# Nanobody mutations at a helical surface of YgaV

A glutamate at the end of a helix sits at the heart of this binding site, ringed by side chains from the binder's loops. It belongs to the target, the putative HTH-type transcriptional regulator YgaV from Ferrimicrobium. The binder is a 122-residue nanobody. Every structure and binding effect described here is computed, not measured.

Target sequence: MENLEELRKEYELLVSVMCKALNEPKRLLILTLLGERPHTVSDLVEEIGSPQANISQHLAILRDRGLVKATREGTSVTYSLSHQQILTVIATLREVMHDEVGHKQRLFATYVDPTPDTEAS

Starting nanobody: QVQLQESGGGLVQPGGSLRLSCAASGFNLGIYSMSWVRQAPGEGREWVSSINLWLGRKYYDDSVKGRFTIARDNVKNTLYLLMDSLKSDDTAVYYCTTRFVTQPPDEPPGVWGQGTQVTVSS

Co-folded model of the target and the binder:
Amino acid sequence: MENLEELRKEYELLVSVMCKALNEPKRLLILTLLGERPHTVSDLVEEIGSPQANISQHLAILRDRGLVKATREGTSVTYSLSHQQILTVIATLREVMHDEVGHKQRLFATYVDPTPDTEAS
Amino acid sequence: QVQLQESGGGLVQPGGSLRLSCAASGFNLGIYSMSWVRQAPGEGREWVSSINLWLGRKYYDDSVKGRFTIARDNVKNTLYLLMDSLKSDDTAVYYCTTRFVTQPPDEPPGVWGQGTQVTVSS
């Protein structure tokens, strides 16, 4: 390792480019939806229930940081993940968060009734 | 490491019902979706149903829509396929599969179970 100053500079770039892109629930939802399949802006508006301008702004942020890509087919623009690995980052963060929440739940758990997943009508 | 074990197959008359189970060990949030895939003798593999574990959405092939129900027990880490109104065309080995978050949408499933035989015979 050369020195800690080089690593510190790399972390400044990581924070400004990647971490700040992920510091928004709607952007995490967009990434999750795009992991399933490509979506248009209209698809994402319908799924998330936010105004088109808001969705488009979040997509621009994600695209500018290389996390999503836009593909044009005729008059339609479809978004997809540039790096599938971003979902692994989200999964790991969720694992860590759930371990902490699960730990507190086990310490205070009473009257838990485990029920199988059922379809809502 | 994720391992899948199917059960609940058997011989049933047309119009009958079965419930398939898929027990998952080593389950983690890196699993994005789980699916049922079937293969009849001499045929290719056919997707039947999927559940997206992150979105909570369920999908069905048109041939089983309205007859089959996919469900998941989060506590037991078990995937179910409730099969009603069974037809002879449903005869196949049924496999449980996973797709990891690292897999693009069009990539084959990452982990497969050994399968369970369903036979619909008049």

Numbering is sequential along each chain and follows no antibody scheme, and the target's glutamate is E36. Each candidate is built on the best design so far and compared with it.

## Y32S and Q103N

The binder's Y32, in CDR1, lies against target G35 and E36 and hydrogen-bonds to the target backbone at T32 and E36. Its Q103, in CDR3, makes a backbone hydrogen bond to target Q84. What affinity change is expected from Y32S with Q103N?

A decrease, so neither is kept. The candidate cannot be placed reliably on the target. Losing the ring may cost packing, but the mutations' effects cannot be separated.

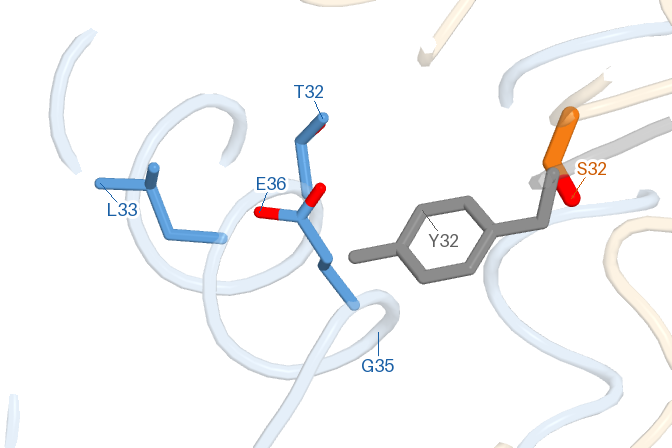
Y32S is shown with the old side chain in gray, the new one in orange, and target T32, L33, G35 and E36 in blue. Dashes in these pictures mark polar contacts in a single prediction; a bond that most other predictions lack is treated as absent in the text.

## W54I

In CDR2, W54 rests on target T32, L87, I90 and A91. What happens to predicted affinity when isoleucine replaces it?

It falls sharply, and W54 stays. No dependable binding position emerges. Isoleucine is hydrophobic too, but probably too small to bridge the target's helices as the broad indole ring does.

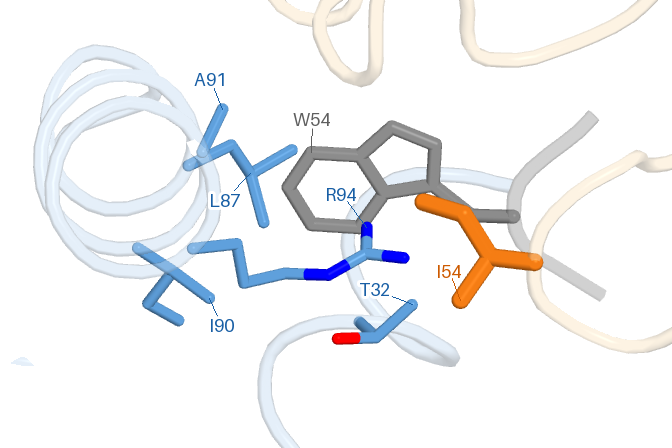
W54I is shown with target T32, L87, I90, A91 and R94.

## W54L

Leucine now replaces the same tryptophan over target T32, L87, I90 and A91. Is W54L predicted to bind worse than the best design so far?

Yes, worse, and it is dropped. Its placement is uncertain. Leucine branches differently from isoleucine, but presumably shares its inability to cover this largely nonpolar patch.

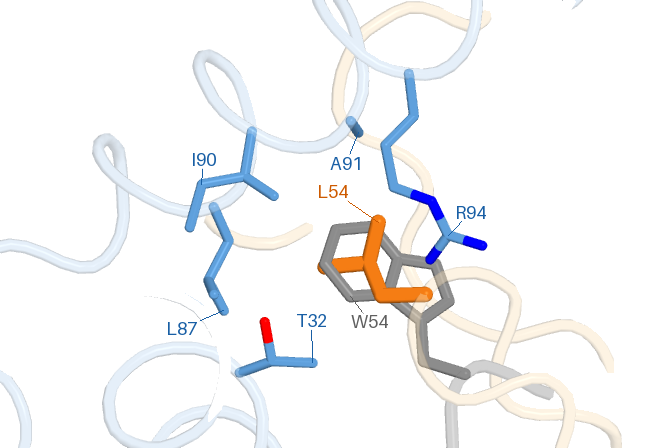
W54L appears beside target T32, L87, I90, A91 and R94.

## L29S

L29 in CDR1 leans on target R94, E95 and H98, with a backbone hydrogen bond to E95. Is the predicted effect of L29S beneficial, detrimental or neutral?

Detrimental, so leucine remains. The modelled complex is too uncertain to interpret. Long charged side chains have nonpolar stems, and leucine likely packs along these better than a short, polar serine can.

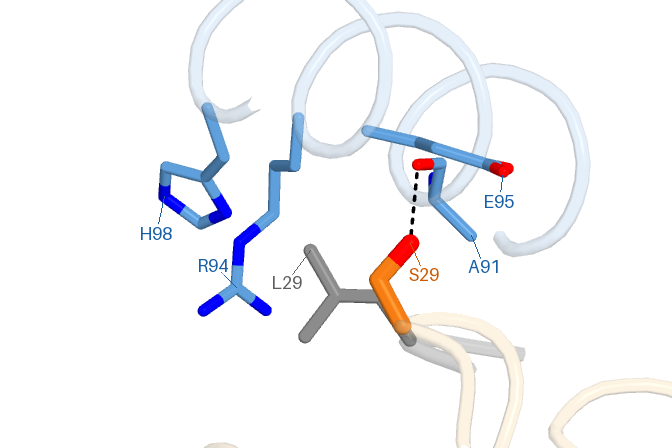
L29S is drawn with target A91, R94, E95 and H98.

## L55Y

L55 in CDR2 nestles against target T32, L33 and E36. How is affinity expected to change with tyrosine there?

It decreases, and L55 is retained. No trustworthy pose is available to explain why, though a longer, rigid ring may crowd a space that suits leucine.

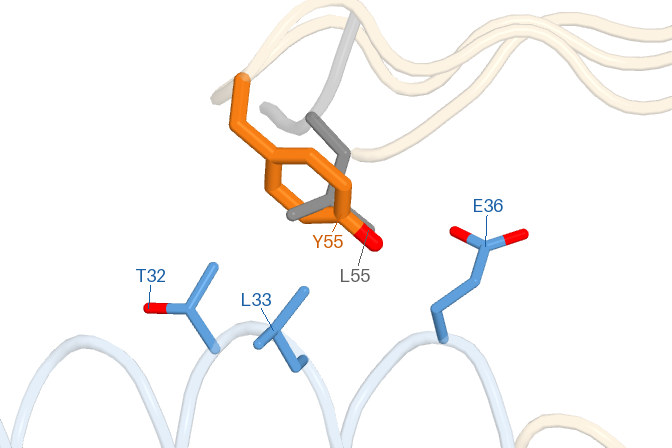
L55Y is shown near target T32, L33 and E36.

## G30H

G30 in CDR1 only grazes target A91 and E95. What happens to computed affinity when G30H is introduced?

It rises, and this candidate becomes the best design so far. The binder shifts, with H30 lying against target T88 and A91 and hydrogen-bonding to E95. The gain plausibly comes from covering helix surface that glycine leaves bare.

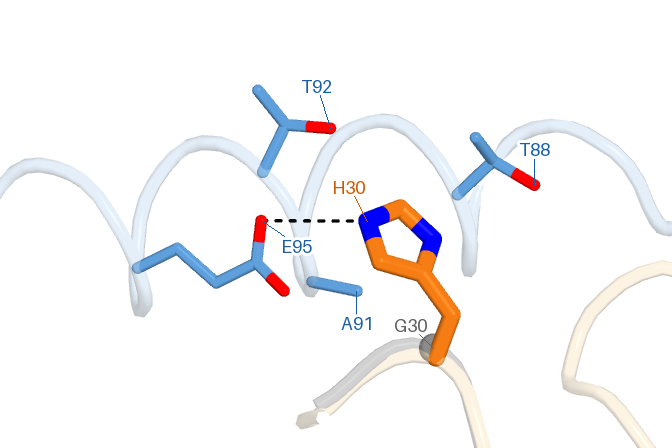
G30H appears with target T88, A91, T92 and E95.

## P105Y

P105 in CDR3 touches target E36. Is P105Y expected to bind worse than the best design so far?

No, they are comparable, and proline stays. The binder repositions, and tyrosine reaches target R37 and P38 as well as E36. Its wider contact may be too exposed to help, or may be offset by losing proline's stiffness.

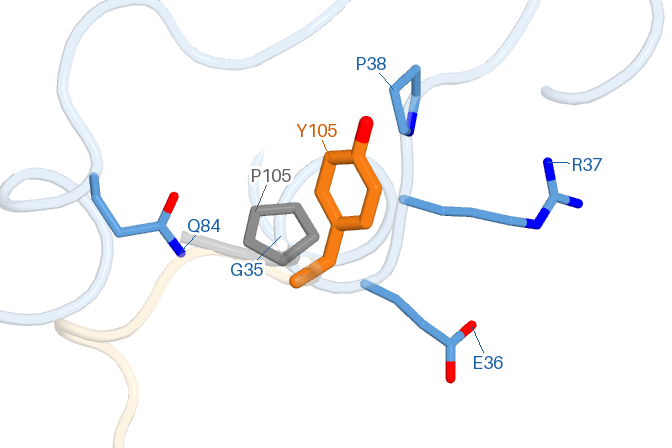
P105Y is drawn with target G35, E36, R37, P38 and Q84.

## L29I and N52G

The binder's L29 lies along target R94, E95 and H98, while N52 in CDR2 hydrogen-bonds to target E36. Which label fits the prediction for L29I with N52G: beneficial, detrimental or neutral?

Strongly detrimental, and both are discarded. The candidate has no convincing docked position. Glycine cannot supply asparagine's side-chain hydrogen bond, and isoleucine may fit the helix poorly, so either or both could be responsible.

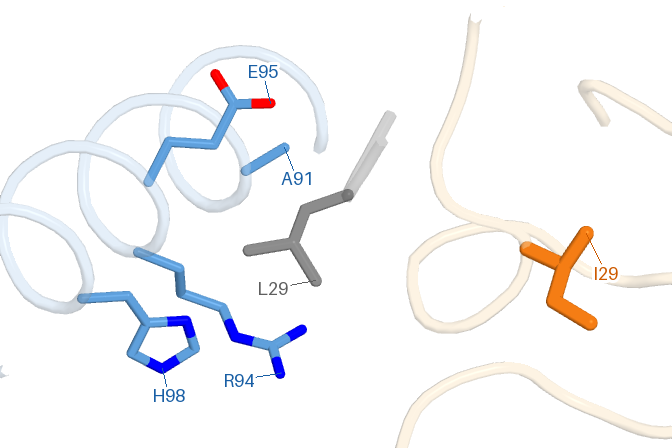
L29I is overlaid on the earlier design's pose, beside target A91, R94, E95 and H98.

## Y32H

The binder's Y32 now contacts target T32, G35 and E36, and still hydrogen-bonds to the backbone there. What is the expected affinity change for Y32H?

A decrease, so histidine is not adopted. Its contacts cannot be assigned with confidence. Together with the earlier serine candidate, this suggests that a smaller, polar side chain covers the spot poorly.

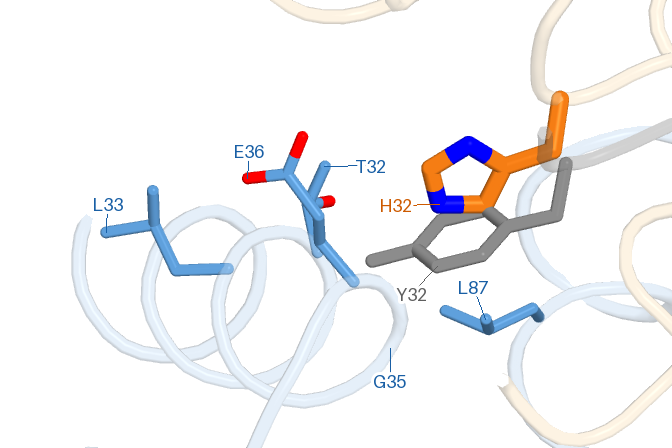
Y32H is shown with target T32, L33, G35, E36 and L87.

## K58F

K58 in CDR2 has no consistent contact with the target. What happens to modelled affinity when it becomes phenylalanine?

It holds steady, and lysine stays. Although the pose changes, F58 finds no lasting partner either. The position probably lies outside the working interface.

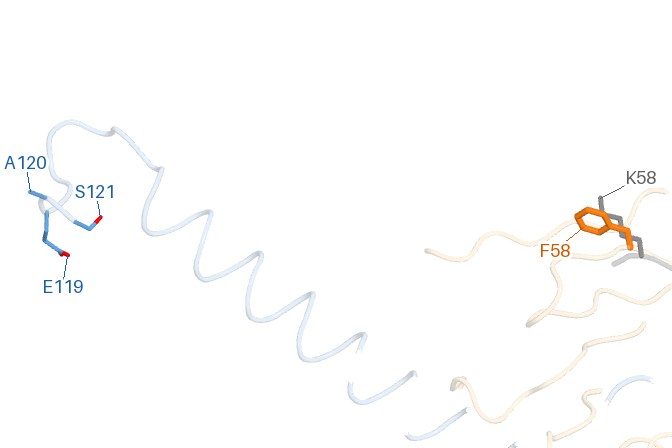
K58F is drawn with target E119, A120 and S121.

## W54E and Q103Y

The binder's W54 covers target T32, L87, I90, A91 and R94, and its Q103 has a backbone hydrogen bond to target Q84. Is W54E with Q103Y predicted to bind worse than the best design so far?

Yes, far worse, and neither is carried forward. No reliable complex emerges. A charge on the nonpolar patch is a likely cause, in line with the other losses of tryptophan, but Q103Y may contribute.

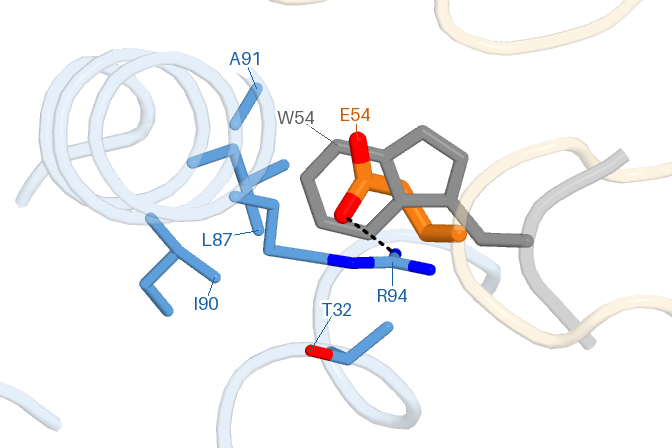
W54E appears with target T32, L87, I90, A91 and R94.

## H30F

The binder's H30 rests on target T88 and A91 and hydrogen-bonds to E95. Is H30F expected to be beneficial, detrimental or neutral?

Neutral, so histidine remains. Phenylalanine gives up the hydrogen bond and lies against target T88, A91, T92 and E95. Filling this space seems to matter more than making that particular bond.

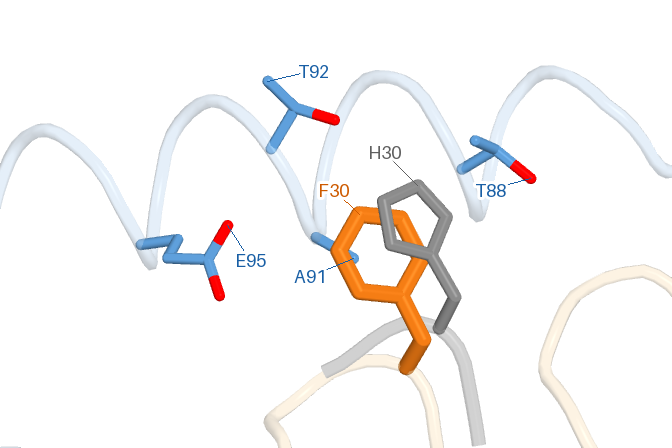
H30F is shown beside target T88, A91, T92 and E95.

## Y32F

The binder's Y32 sets its ring against target T32, G35 and E36 and hydrogen-bonds to the nearby backbone. What affinity change is expected when Y32F removes its hydroxyl?

An increase, and Y32F joins G30H in the best design so far. F32 loses the hydrogen bonds but keeps the packing and reaches target L87, while binder N52 gains packing against target E36. A large nonpolar ring appears to suit this spot, where the hydroxyl may not have repaid the cost of shedding water.

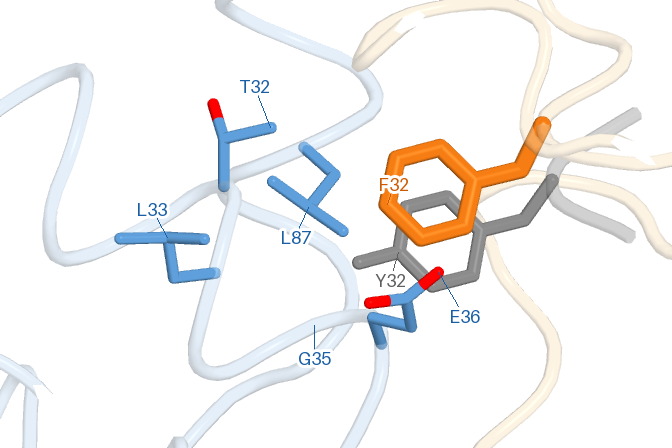
Y32F is drawn with target T32, L33, G35, E36 and L87.

## W54L with H30 and F32 in place

In the updated binder, W54 still sits on target T32, L87, I90 and A91. What happens to predicted affinity when W54L is introduced here?

It falls steeply, and tryptophan is kept. Again the candidate's placement is unresolved. The CDR1 gains apparently cannot make up for losing the indole's broad face.

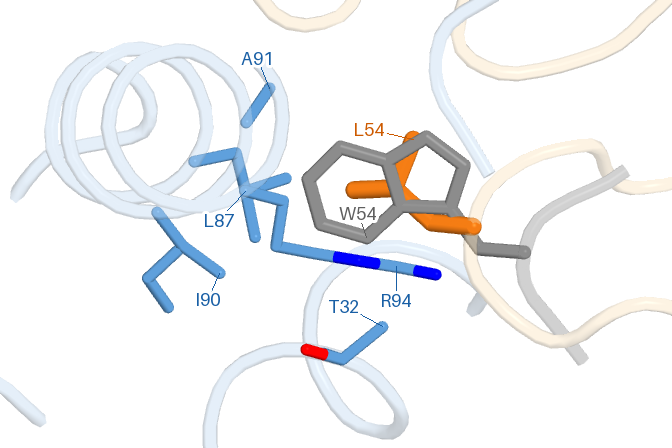
W54L is shown among target T32, L87, I90, A91 and R94.

## V101Q

V101 in CDR3 presses against target L87 and T88 and makes a backbone hydrogen bond to Q84. Is V101Q computed to bind worse than the best design so far?

Yes, far worse, so valine stays. Glutamine keeps those contacts and even adds a hydrogen bond to target T88, but the binder shifts and its H30 loses contact with T88. The longer side chain may disturb the overall fit, though the contacts hardly explain so large a loss.

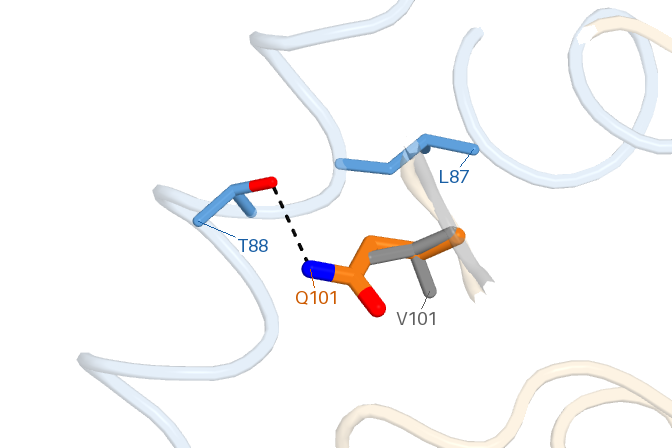
V101Q appears beside target L87 and T88.

## R57K and T102S

R57 in CDR2 forms a salt bridge with target E47, while T102 in CDR3 just brushes target Q84 and T88. Is the predicted effect of R57K with T102S beneficial, detrimental or neutral?

Beneficial, and both enter the best design so far. K57 preserves the salt bridge, and S102 remains marginal. Elsewhere, binder R99 gains a hydrogen bond to the backbone of target E36, and binder W54 loses contact with target L87. A subtle resettling may account for the gain, but neither mutation can be credited alone.

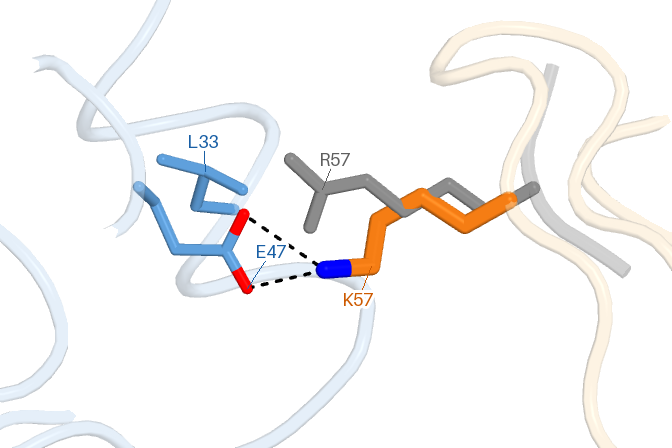
R57K is drawn with target L33 and E47.

## V101L

The binder's V101 still contacts target L87 and T88, with its backbone bond to Q84. What affinity change is expected for V101L?

A large decrease, and the mutation is dropped. In a shifted pose, leucine keeps target Q84 and L87 but loses T88. Since polar glutamine and nonpolar leucine both fare badly, valine's compact shape is probably what counts.

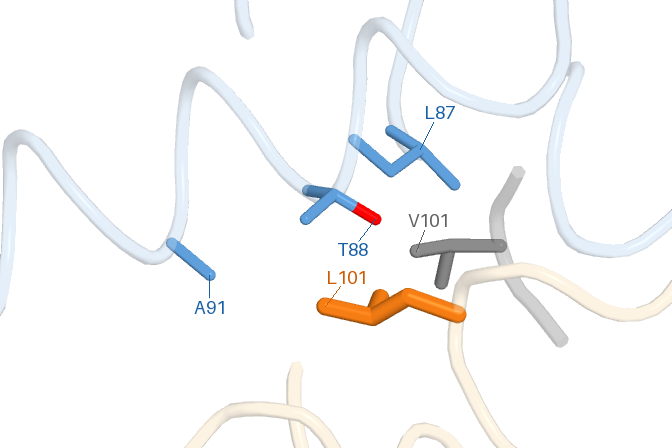
V101L is shown with target L87, T88 and A91.

## The resulting design

The best design overall carries G30H, Y32F, R57K and T102S. It is predicted to bind far better than the starting nanobody, and its interface is modelled with confidence.

Final sequence: QVQLQESGGGLVQPGGSLRLSCAASGFNLHIFSMSWVRQAPGEGREWVSSINLWLGKKYYDDSVKGRFTIARDNVKNTLYLLMDSLKSDDTAVYYCTTRFVSQPPDEPPGVWGQGTQVTVSS

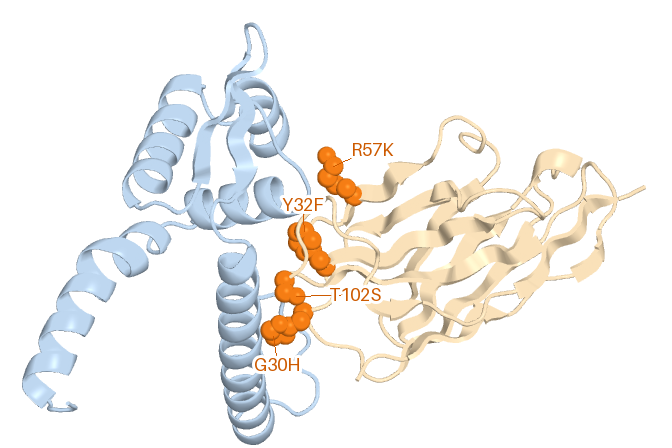
The whole final complex shows the target in pale blue, the binder in pale orange, and side chains that differ from the start as orange spheres.

## What YgaV wants from a binder

The predictions favor large rings at the center of the interface: tryptophan at binder position 54, over target T32, I90 and A91, and phenylalanine at binder position 32, against target G35, E36 and L87. At binder position 30, histidine or phenylalanine covers the helix near target A91. Around these, they favor leucine at binder positions 29 and 55 and compact valine at 101.

The favored design also meets target E36 with hydrogen bonds from binder N52, Y59 and R99, pairs target E47 with a positive side chain at binder position 57, and holds target Q84 through CDR3 backbone bonds. No candidate isolates the worth of these polar contacts.

The predictions argue against shrinking the binder's W54, putting smaller polar residues at its positions 29 or 32, or enlarging its L55 or V101. Aromatic rings at binder positions 58 and 105 bring no expected gain. On this surface, a side chain's fit appears to matter more than an extra hydrogen bond.